# Mutating a minibinder against a peptidyl-prolyl isomerase

The target was a peptidyl-prolyl cis-trans isomerase, an enzyme that speeds rotation of the peptide bond preceding proline.

Target sequence: MEATLHTNLGDIRLELFPEQAPETVSNFVGLATGEKTWTDPRTGEQSNAPLYSGVIFHRVIPNFMIQGGDPLGTGTGGPGYVFDDEIDPSLAFTQPYILAMANAGRRLGKGTNGSQFFITTAATEWLQGKHTIFGQVADDASRQVVDAISAVSTDPHDRPLEDVIIDSVTVAK

Starting minibinder, 71 residues: MKITVKQLKELLKEEGIYSEHFFELLQKEAKKYGIDISDDDSIIDDENFEKLQALVEYLVFDENPEKFLKR

The target's site combined strands carrying R59, I61, F64 and Q67 with a helix carrying W126. Around them lay loops, including T74 to T76, A102 to G105, K130 to H131 and P156 to D158. The binder met this surface with its second and third helices and nearby loops.

All structures and binding changes here were computed, not measured. Each mutant was built from the best design so far, called the baseline, and compared with it.

1. V60R and F61L changed the end of helix 3 and the following loop. V60 had touched target K130 and H131, and F61 target A104, G105 and K130. With both engineered in, the binder was predicted to be a far looser partner. R60 kept valine's contacts, but L61 moved to target F64, M65, F118 and L127, and binder E63 replaced D62 in bonding to target N103. The loop seemed to have slipped out of register.

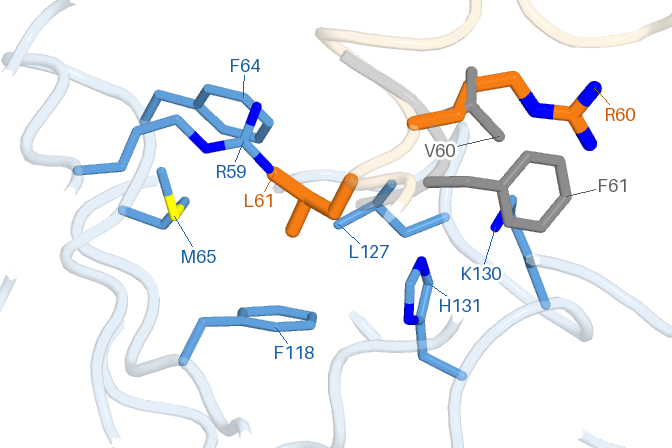
V60R and F61L near target F64, K130 and H131, with old side chains gray, new ones orange and target residues blue. In every panel, a dashed line is a polar contact in that particular model; the text counts only contacts that most of the models share.

2. E29Q removed a helix 2 charge beside target D158, while F61T replaced the ring lying against target A104, G105 and K130. Against the baseline, the predicted advantage went to the mutant, and both mutations were kept. Q29 hydrogen-bonded to target D158, and T61 touched target A104 while its backbone bonded to target R59. Turning repulsion between two acids into a hydrogen bond plausibly helped, though neither mutation was tested alone.

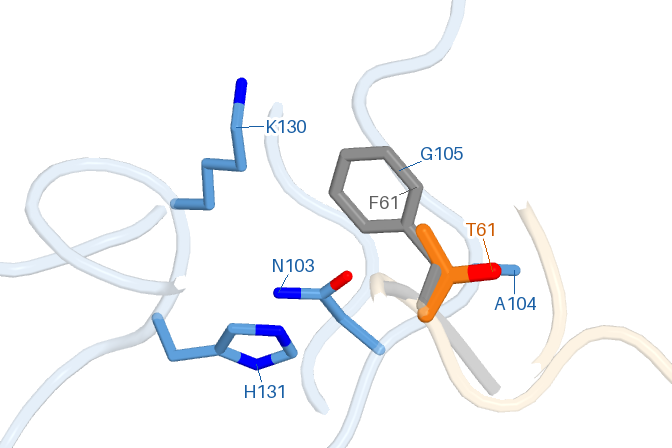
F61T beside target A104, G105 and K130.

3. F22Y and L25R altered two helix 2 residues that rested on target W126, with L25 also reaching target F64. The mutant was predicted to bind far less strongly than the baseline. It could not be placed reliably, so its contacts were unknown. A hydroxyl and a charge may have been costly to bury against these aromatic rings.

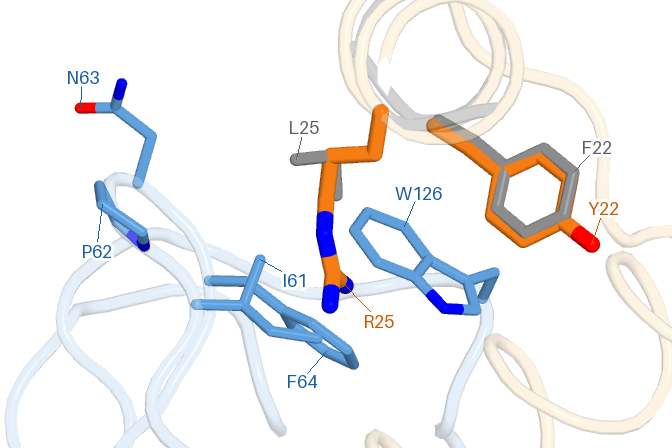
F22Y and L25R laid onto the baseline pose, near target F64 and W126.

4. Y58S shortened a helix 3 residue that lay against target R59 and I61 and hydrogen-bonded to target D158. Here the mutation lowered predicted binding. Serine kept only the backbone bond to target R59, and binder K32 and T61 each lost a hydrogen bond. The tyrosine probably both covered surface and steadied its neighbors.

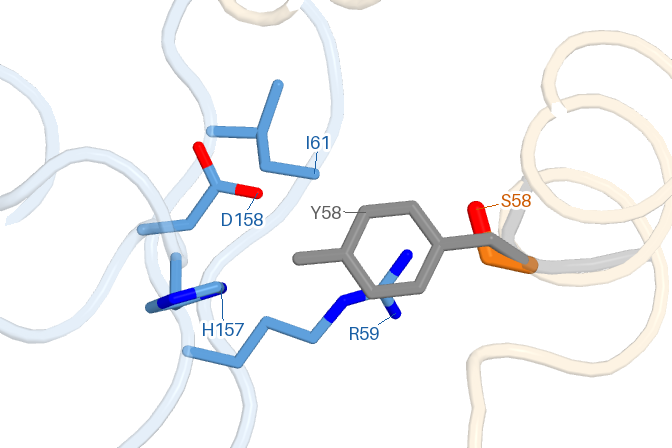
Y58S beside target R59, I61 and D158.

5. K32I, D62F and E63N came together. On helix 2, K32 had bonded to target P156 and D158. In the loop, D62 had touched target A102 and N103, and E63 had formed a salt bridge with target R107. Under these mutations, the modelled interface became far weaker, with no dependable pose. Removing the salt-bridging charges or crowding position 62 could each have contributed.

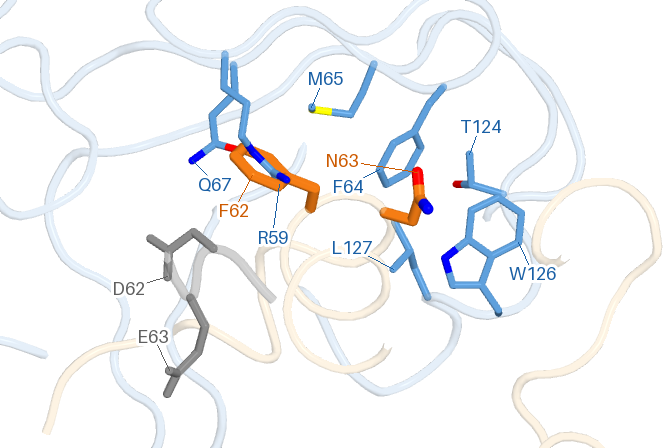
D62F and E63N laid onto the baseline pose, near target F64, M65 and Q67.

6. Next came L59E and E66Y. On helix 3, L59 had nestled against target F64 and bonded through its backbone to target W126, while loop residue E66 had engaged target H157. The pair badly hurt predicted binding, and no trustworthy pose emerged. An acid facing a hydrophobic ring was a likely problem, although the tyrosine's share was unknown.

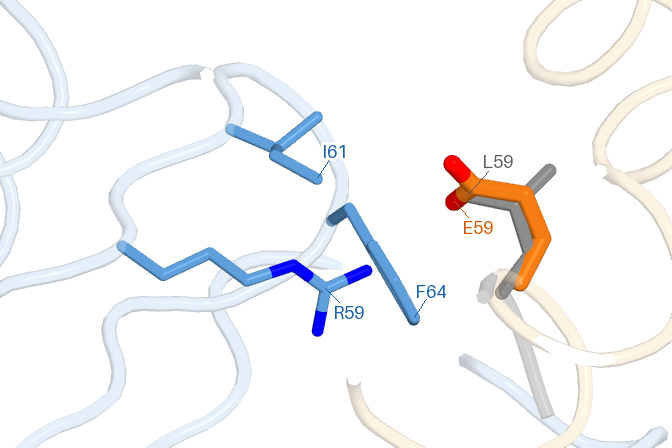
L59E near target R59, I61 and F64.

7. L25N made the helix 2 contact with target F64 and W126 polar, and E66D shortened the acid touching target H157. With these built in, the binder was expected to be a much looser partner. N25 only grazed the aromatic patch, while D66 kept a hydrogen bond to target H157 but lost its packing. A new bond from binder S19 to target E125 apparently could not repay the lost close fit.

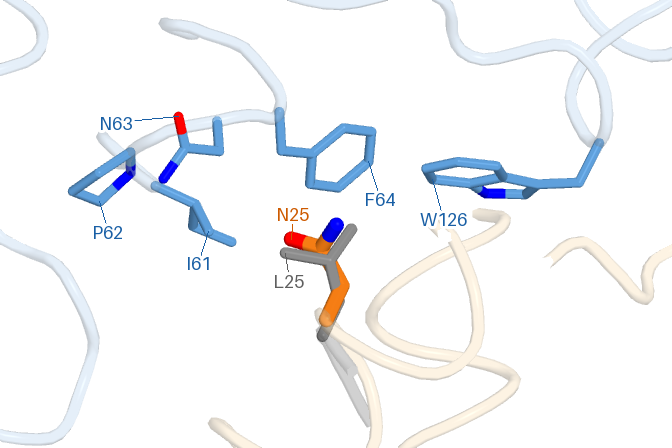
L25N facing target N63, F64 and W126.

8. D62G, N64P and P65V remodelled the loop after helix 3. D62 had touched target A102 and N103, whereas N64 and P65 had no consistent partners. Mutant versus baseline, computed binding favored the mutant, and all three were carried forward. G62 kept the backbone bond to target N103 and added one to target Q67. P64 settled against target G75 and T76, and V65 against target H157. Glycine's flexibility and the relocated proline may together have let the loop follow the surface more closely.

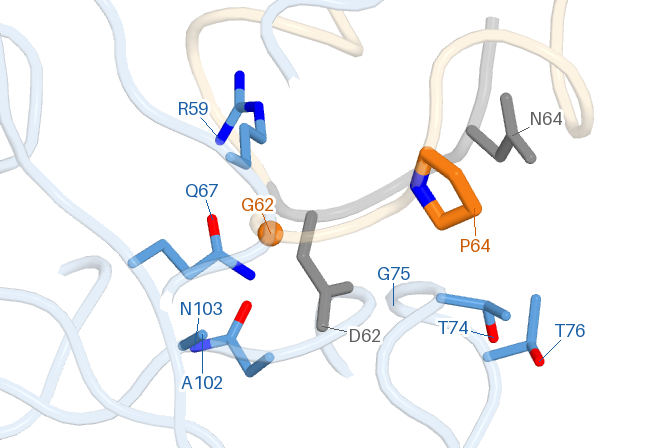
D62G and N64P near target Q67, G75, T76 and N103.

9. L59R, E66L and R71Y replaced the leucine on target F64, the glutamate on target H157 and the final residue, which had no lasting contact. This mutant was predicted to bind much less strongly than the baseline. Its pose was uncertain, but the result suggested that a positive charge suited position 59 no better than a negative one, with the other mutations clouding that reading.

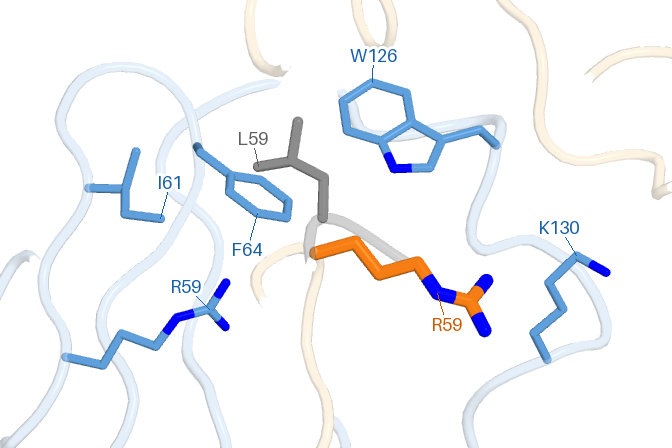
L59R near target I61, F64 and W126.

10. G62L added a side chain where the loop backbone bonded to target Q67 and N103, and K67Q removed a positive loop charge near target R107. Here predicted binding fell sharply. L62 reached a pocket lined by target F64, M65, F118 and H131, and the new glutamine brushed target T76. Meanwhile binder Y58, T61 and P64 lost contacts, so filling the pocket may have displaced the surrounding chain.

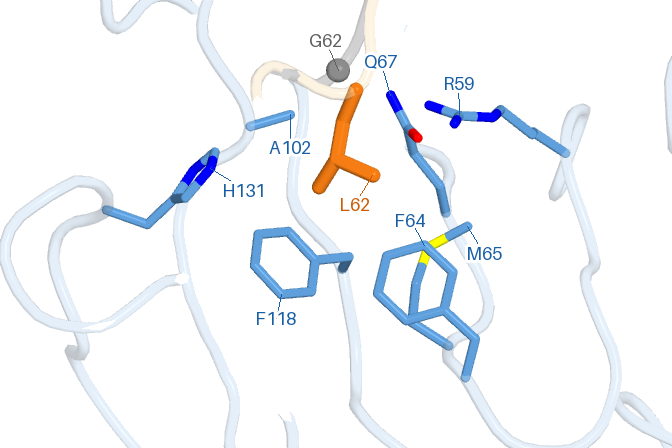
G62L among target F64, M65, F118 and H131.

11. T61L changed the loop residue that touched target A104 and bonded through its backbone to target R59. Under this mutation, the modelled interface became stronger, and the mutant became the baseline. Leucine kept both contacts, while binder Y58 lost a bond to target H157, so the contacts did not explain the gain. Leucine had also appeared here in the first mutant, suggesting that the earlier loss depended on V60R or the different surrounding loop.

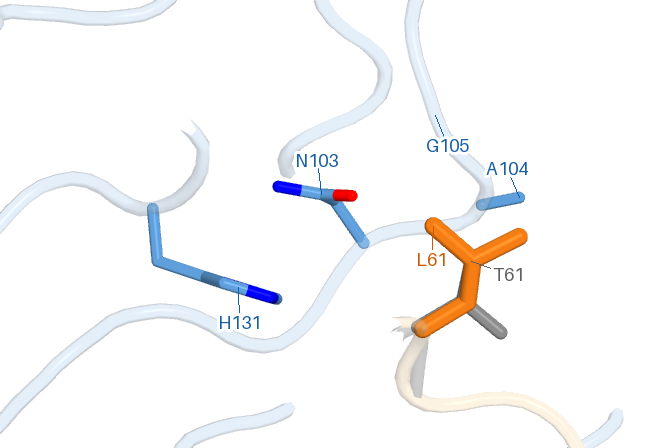
T61L beside target N103, A104 and G105.

12. The next pair was K28P and G62F. On helix 2, K28 had only skimmed target N63, while G62 had made backbone bonds to target Q67 and N103. The pair greatly hurt predicted binding. P28 made no regular contact, and F62 entered the pocket around target F64 and F118 but gave up both bonds. Binder L61, P64 and V65 also lost contacts. Bulk probably disturbed the loop again, and proline may have strained the helix.

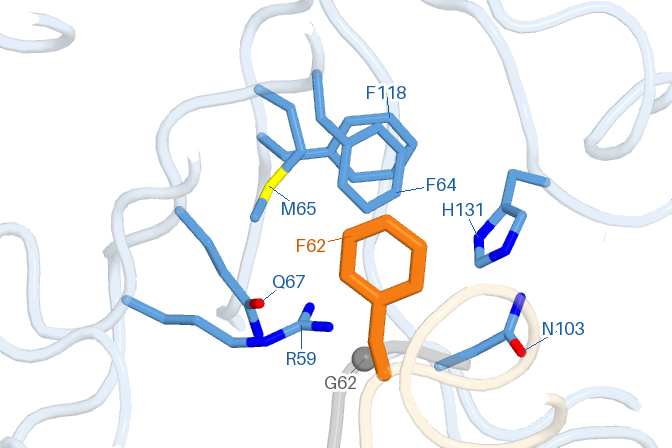
G62F among target F64, Q67, N103 and F118.

13. V65Y enlarged the loop residue resting on target H157. With tyrosine engineered in, the binder was predicted to be an essentially unchanged partner, and valine stayed. Y65 found no stable contact, and binder E66 lost its packing on target H157. However, binder Y58 traded a bond to target R59 for one to target H157, and binder L61 reached target G105. These small shifts may have cancelled out.

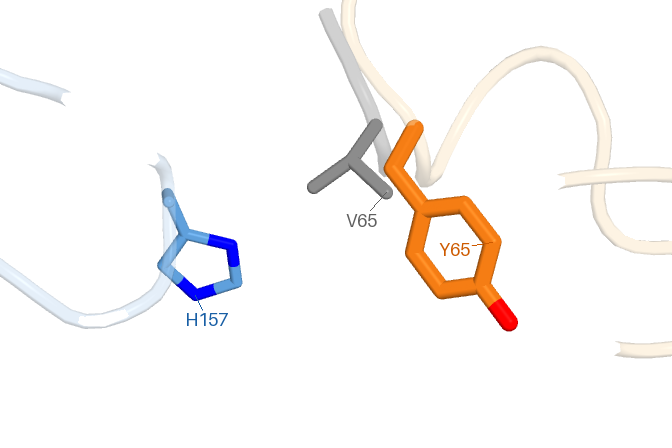
V65Y and target H157.

14. I17K, L25S and E66D changed a loop contact with target W126, the helix 2 contact with target F64 and W126, and the acid on target H157. In predicted binding, the advantage went to the baseline by a wide margin. No reliable pose was found. Stripping two hydrophobic partners from the same tryptophan was a plausible cause, although E66D could have contributed.

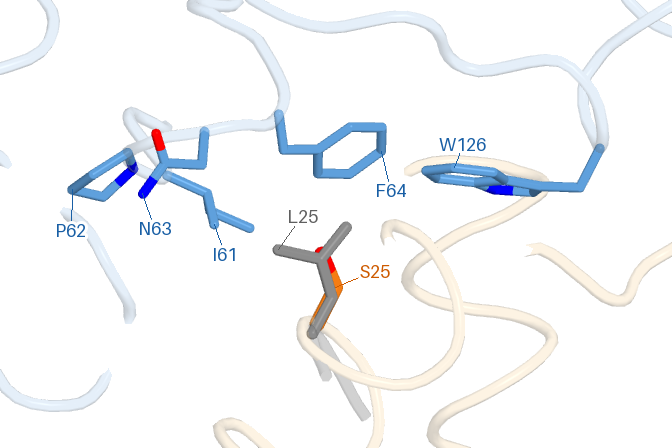
L25S near target I61, F64 and W126.

15. E63N, now alone, replaced the loop glutamate lying against target A104. The mutant was computed to bind less strongly than the baseline. The asparagine kept that contact and added a backbone bond to target N103, but binder V65 and E66 lost interactions with target H157, and binder Y58 swapped a hydrogen bond partner. The local gain may have come at the expense of the rest of the loop.

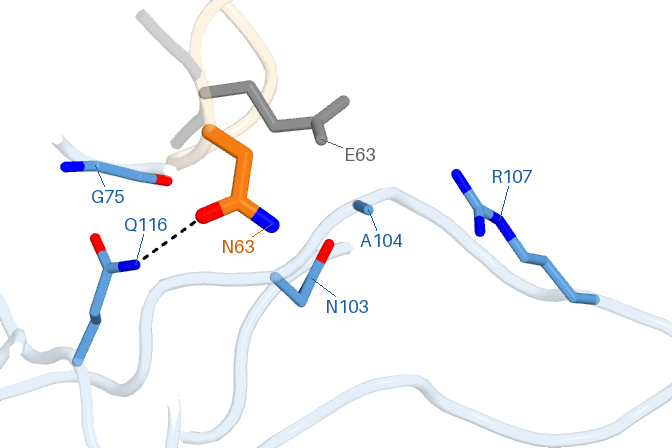
E63N near target N103, A104 and R107.

16. L59F, L61G and E63H spanned the end of helix 3 and the loop. L59 had rested on target F64, and both L61 and E63 on target A104. Here the mutations lowered predicted binding steeply. F59 additionally touched target I61, and H63 bonded to target G75 and N103, but G61 made only glancing contact. Binder I17 left target W126, and binder E66 left target H157. Losses so far apart suggested that the whole binder had shifted.

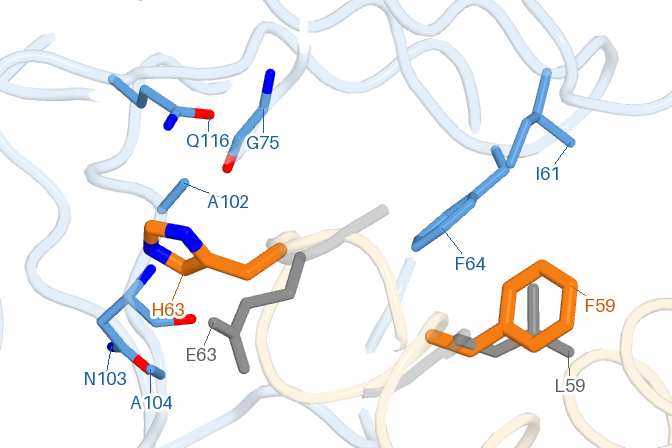
L59F and E63H near target I61, F64, G75 and N103.

17. L59K changed only the helix 3 leucine that met target F64 and W126. Under this mutation, the predicted interface became far weaker, and the binder had no convincing placement. This isolated the importance of position 59. As the glutamate and arginine mutants had hinted, the surface probably could not compensate a charged group for the water it would have to shed.

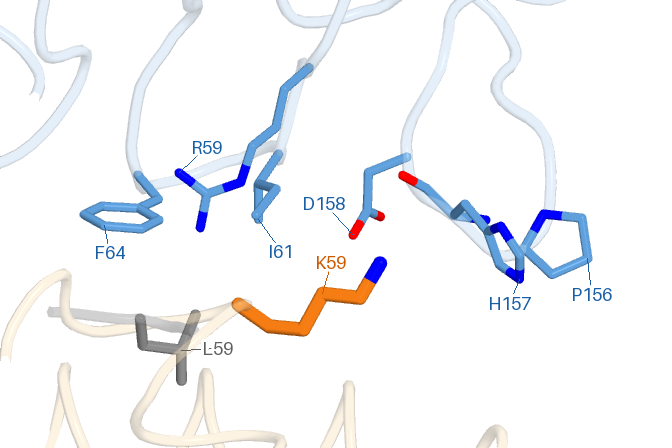
L59K laid onto the baseline pose, near target R59, I61 and F64.

18. Then there were I17N and E66F, at loop positions that had touched target W126 and H157, respectively. They severely hurt predicted binding. N17 lay against target E125 instead of the tryptophan, F66 found no steady partner, and binder Y58 and V65 lost contacts. Two separate parts of the interface seemed to have loosened, so neither mutation could take sole blame.

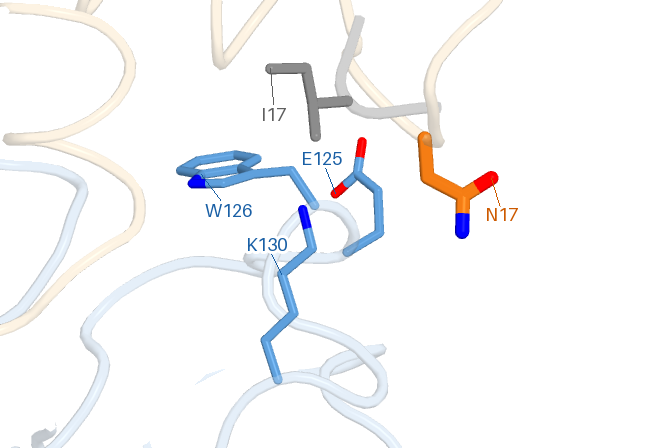
I17N near target E125, W126 and K130.

The best design was mutant 11, which carried E29Q, F61L, D62G, N64P and P65V relative to the start. It was predicted to bind far better than the starting design, with a confidently modelled interface.

Final sequence: MKITVKQLKELLKEEGIYSEHFFELLQKQAKKYGIDISDDDSIIDDENFEKLQALVEYLVLGEPVEKFLKR

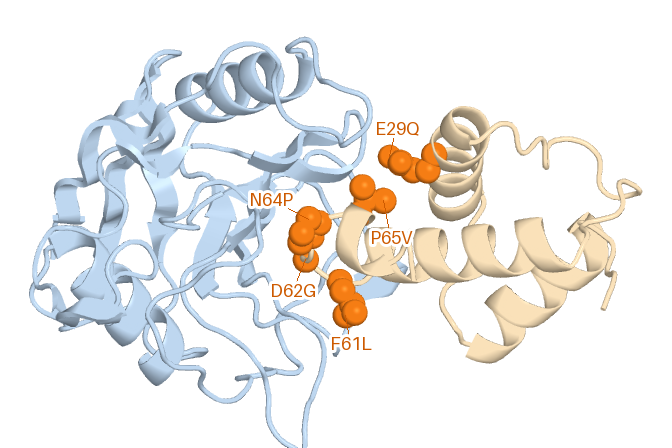
The final complex, with the target pale blue, the binder pale orange and side chains that differ from the start as orange spheres.

The predictions favored a binder that covered target F64 and W126 with hydrophobic side chains, supplied by I17, F22, L25 and L59, with binder H21 alongside. Every mutant that made one of those four more polar or charged fared far worse, although only position 59 was tested alone. Near target R59 and D158, they favored tyrosine over serine at binder position 58, accompanied by a neutral hydrogen-bonding residue at 29 and a salt-bridging lysine at 32.

From binder position 58 to 62, the backbone made much of the modelled interface, bonding to target R59, Q67, N103, W126 and H131. The favored binder side chains through this stretch and beyond were valine at 60, leucine at 61, glycine at 62, glutamate at 63 and proline at 64. Glutamate at 66 met target H157, while position 65 tolerated valine or tyrosine. The predictions argued chiefly against charge facing the aromatic patch and against bulk at 62, where reaching into the pocket came with lost contacts along the loop.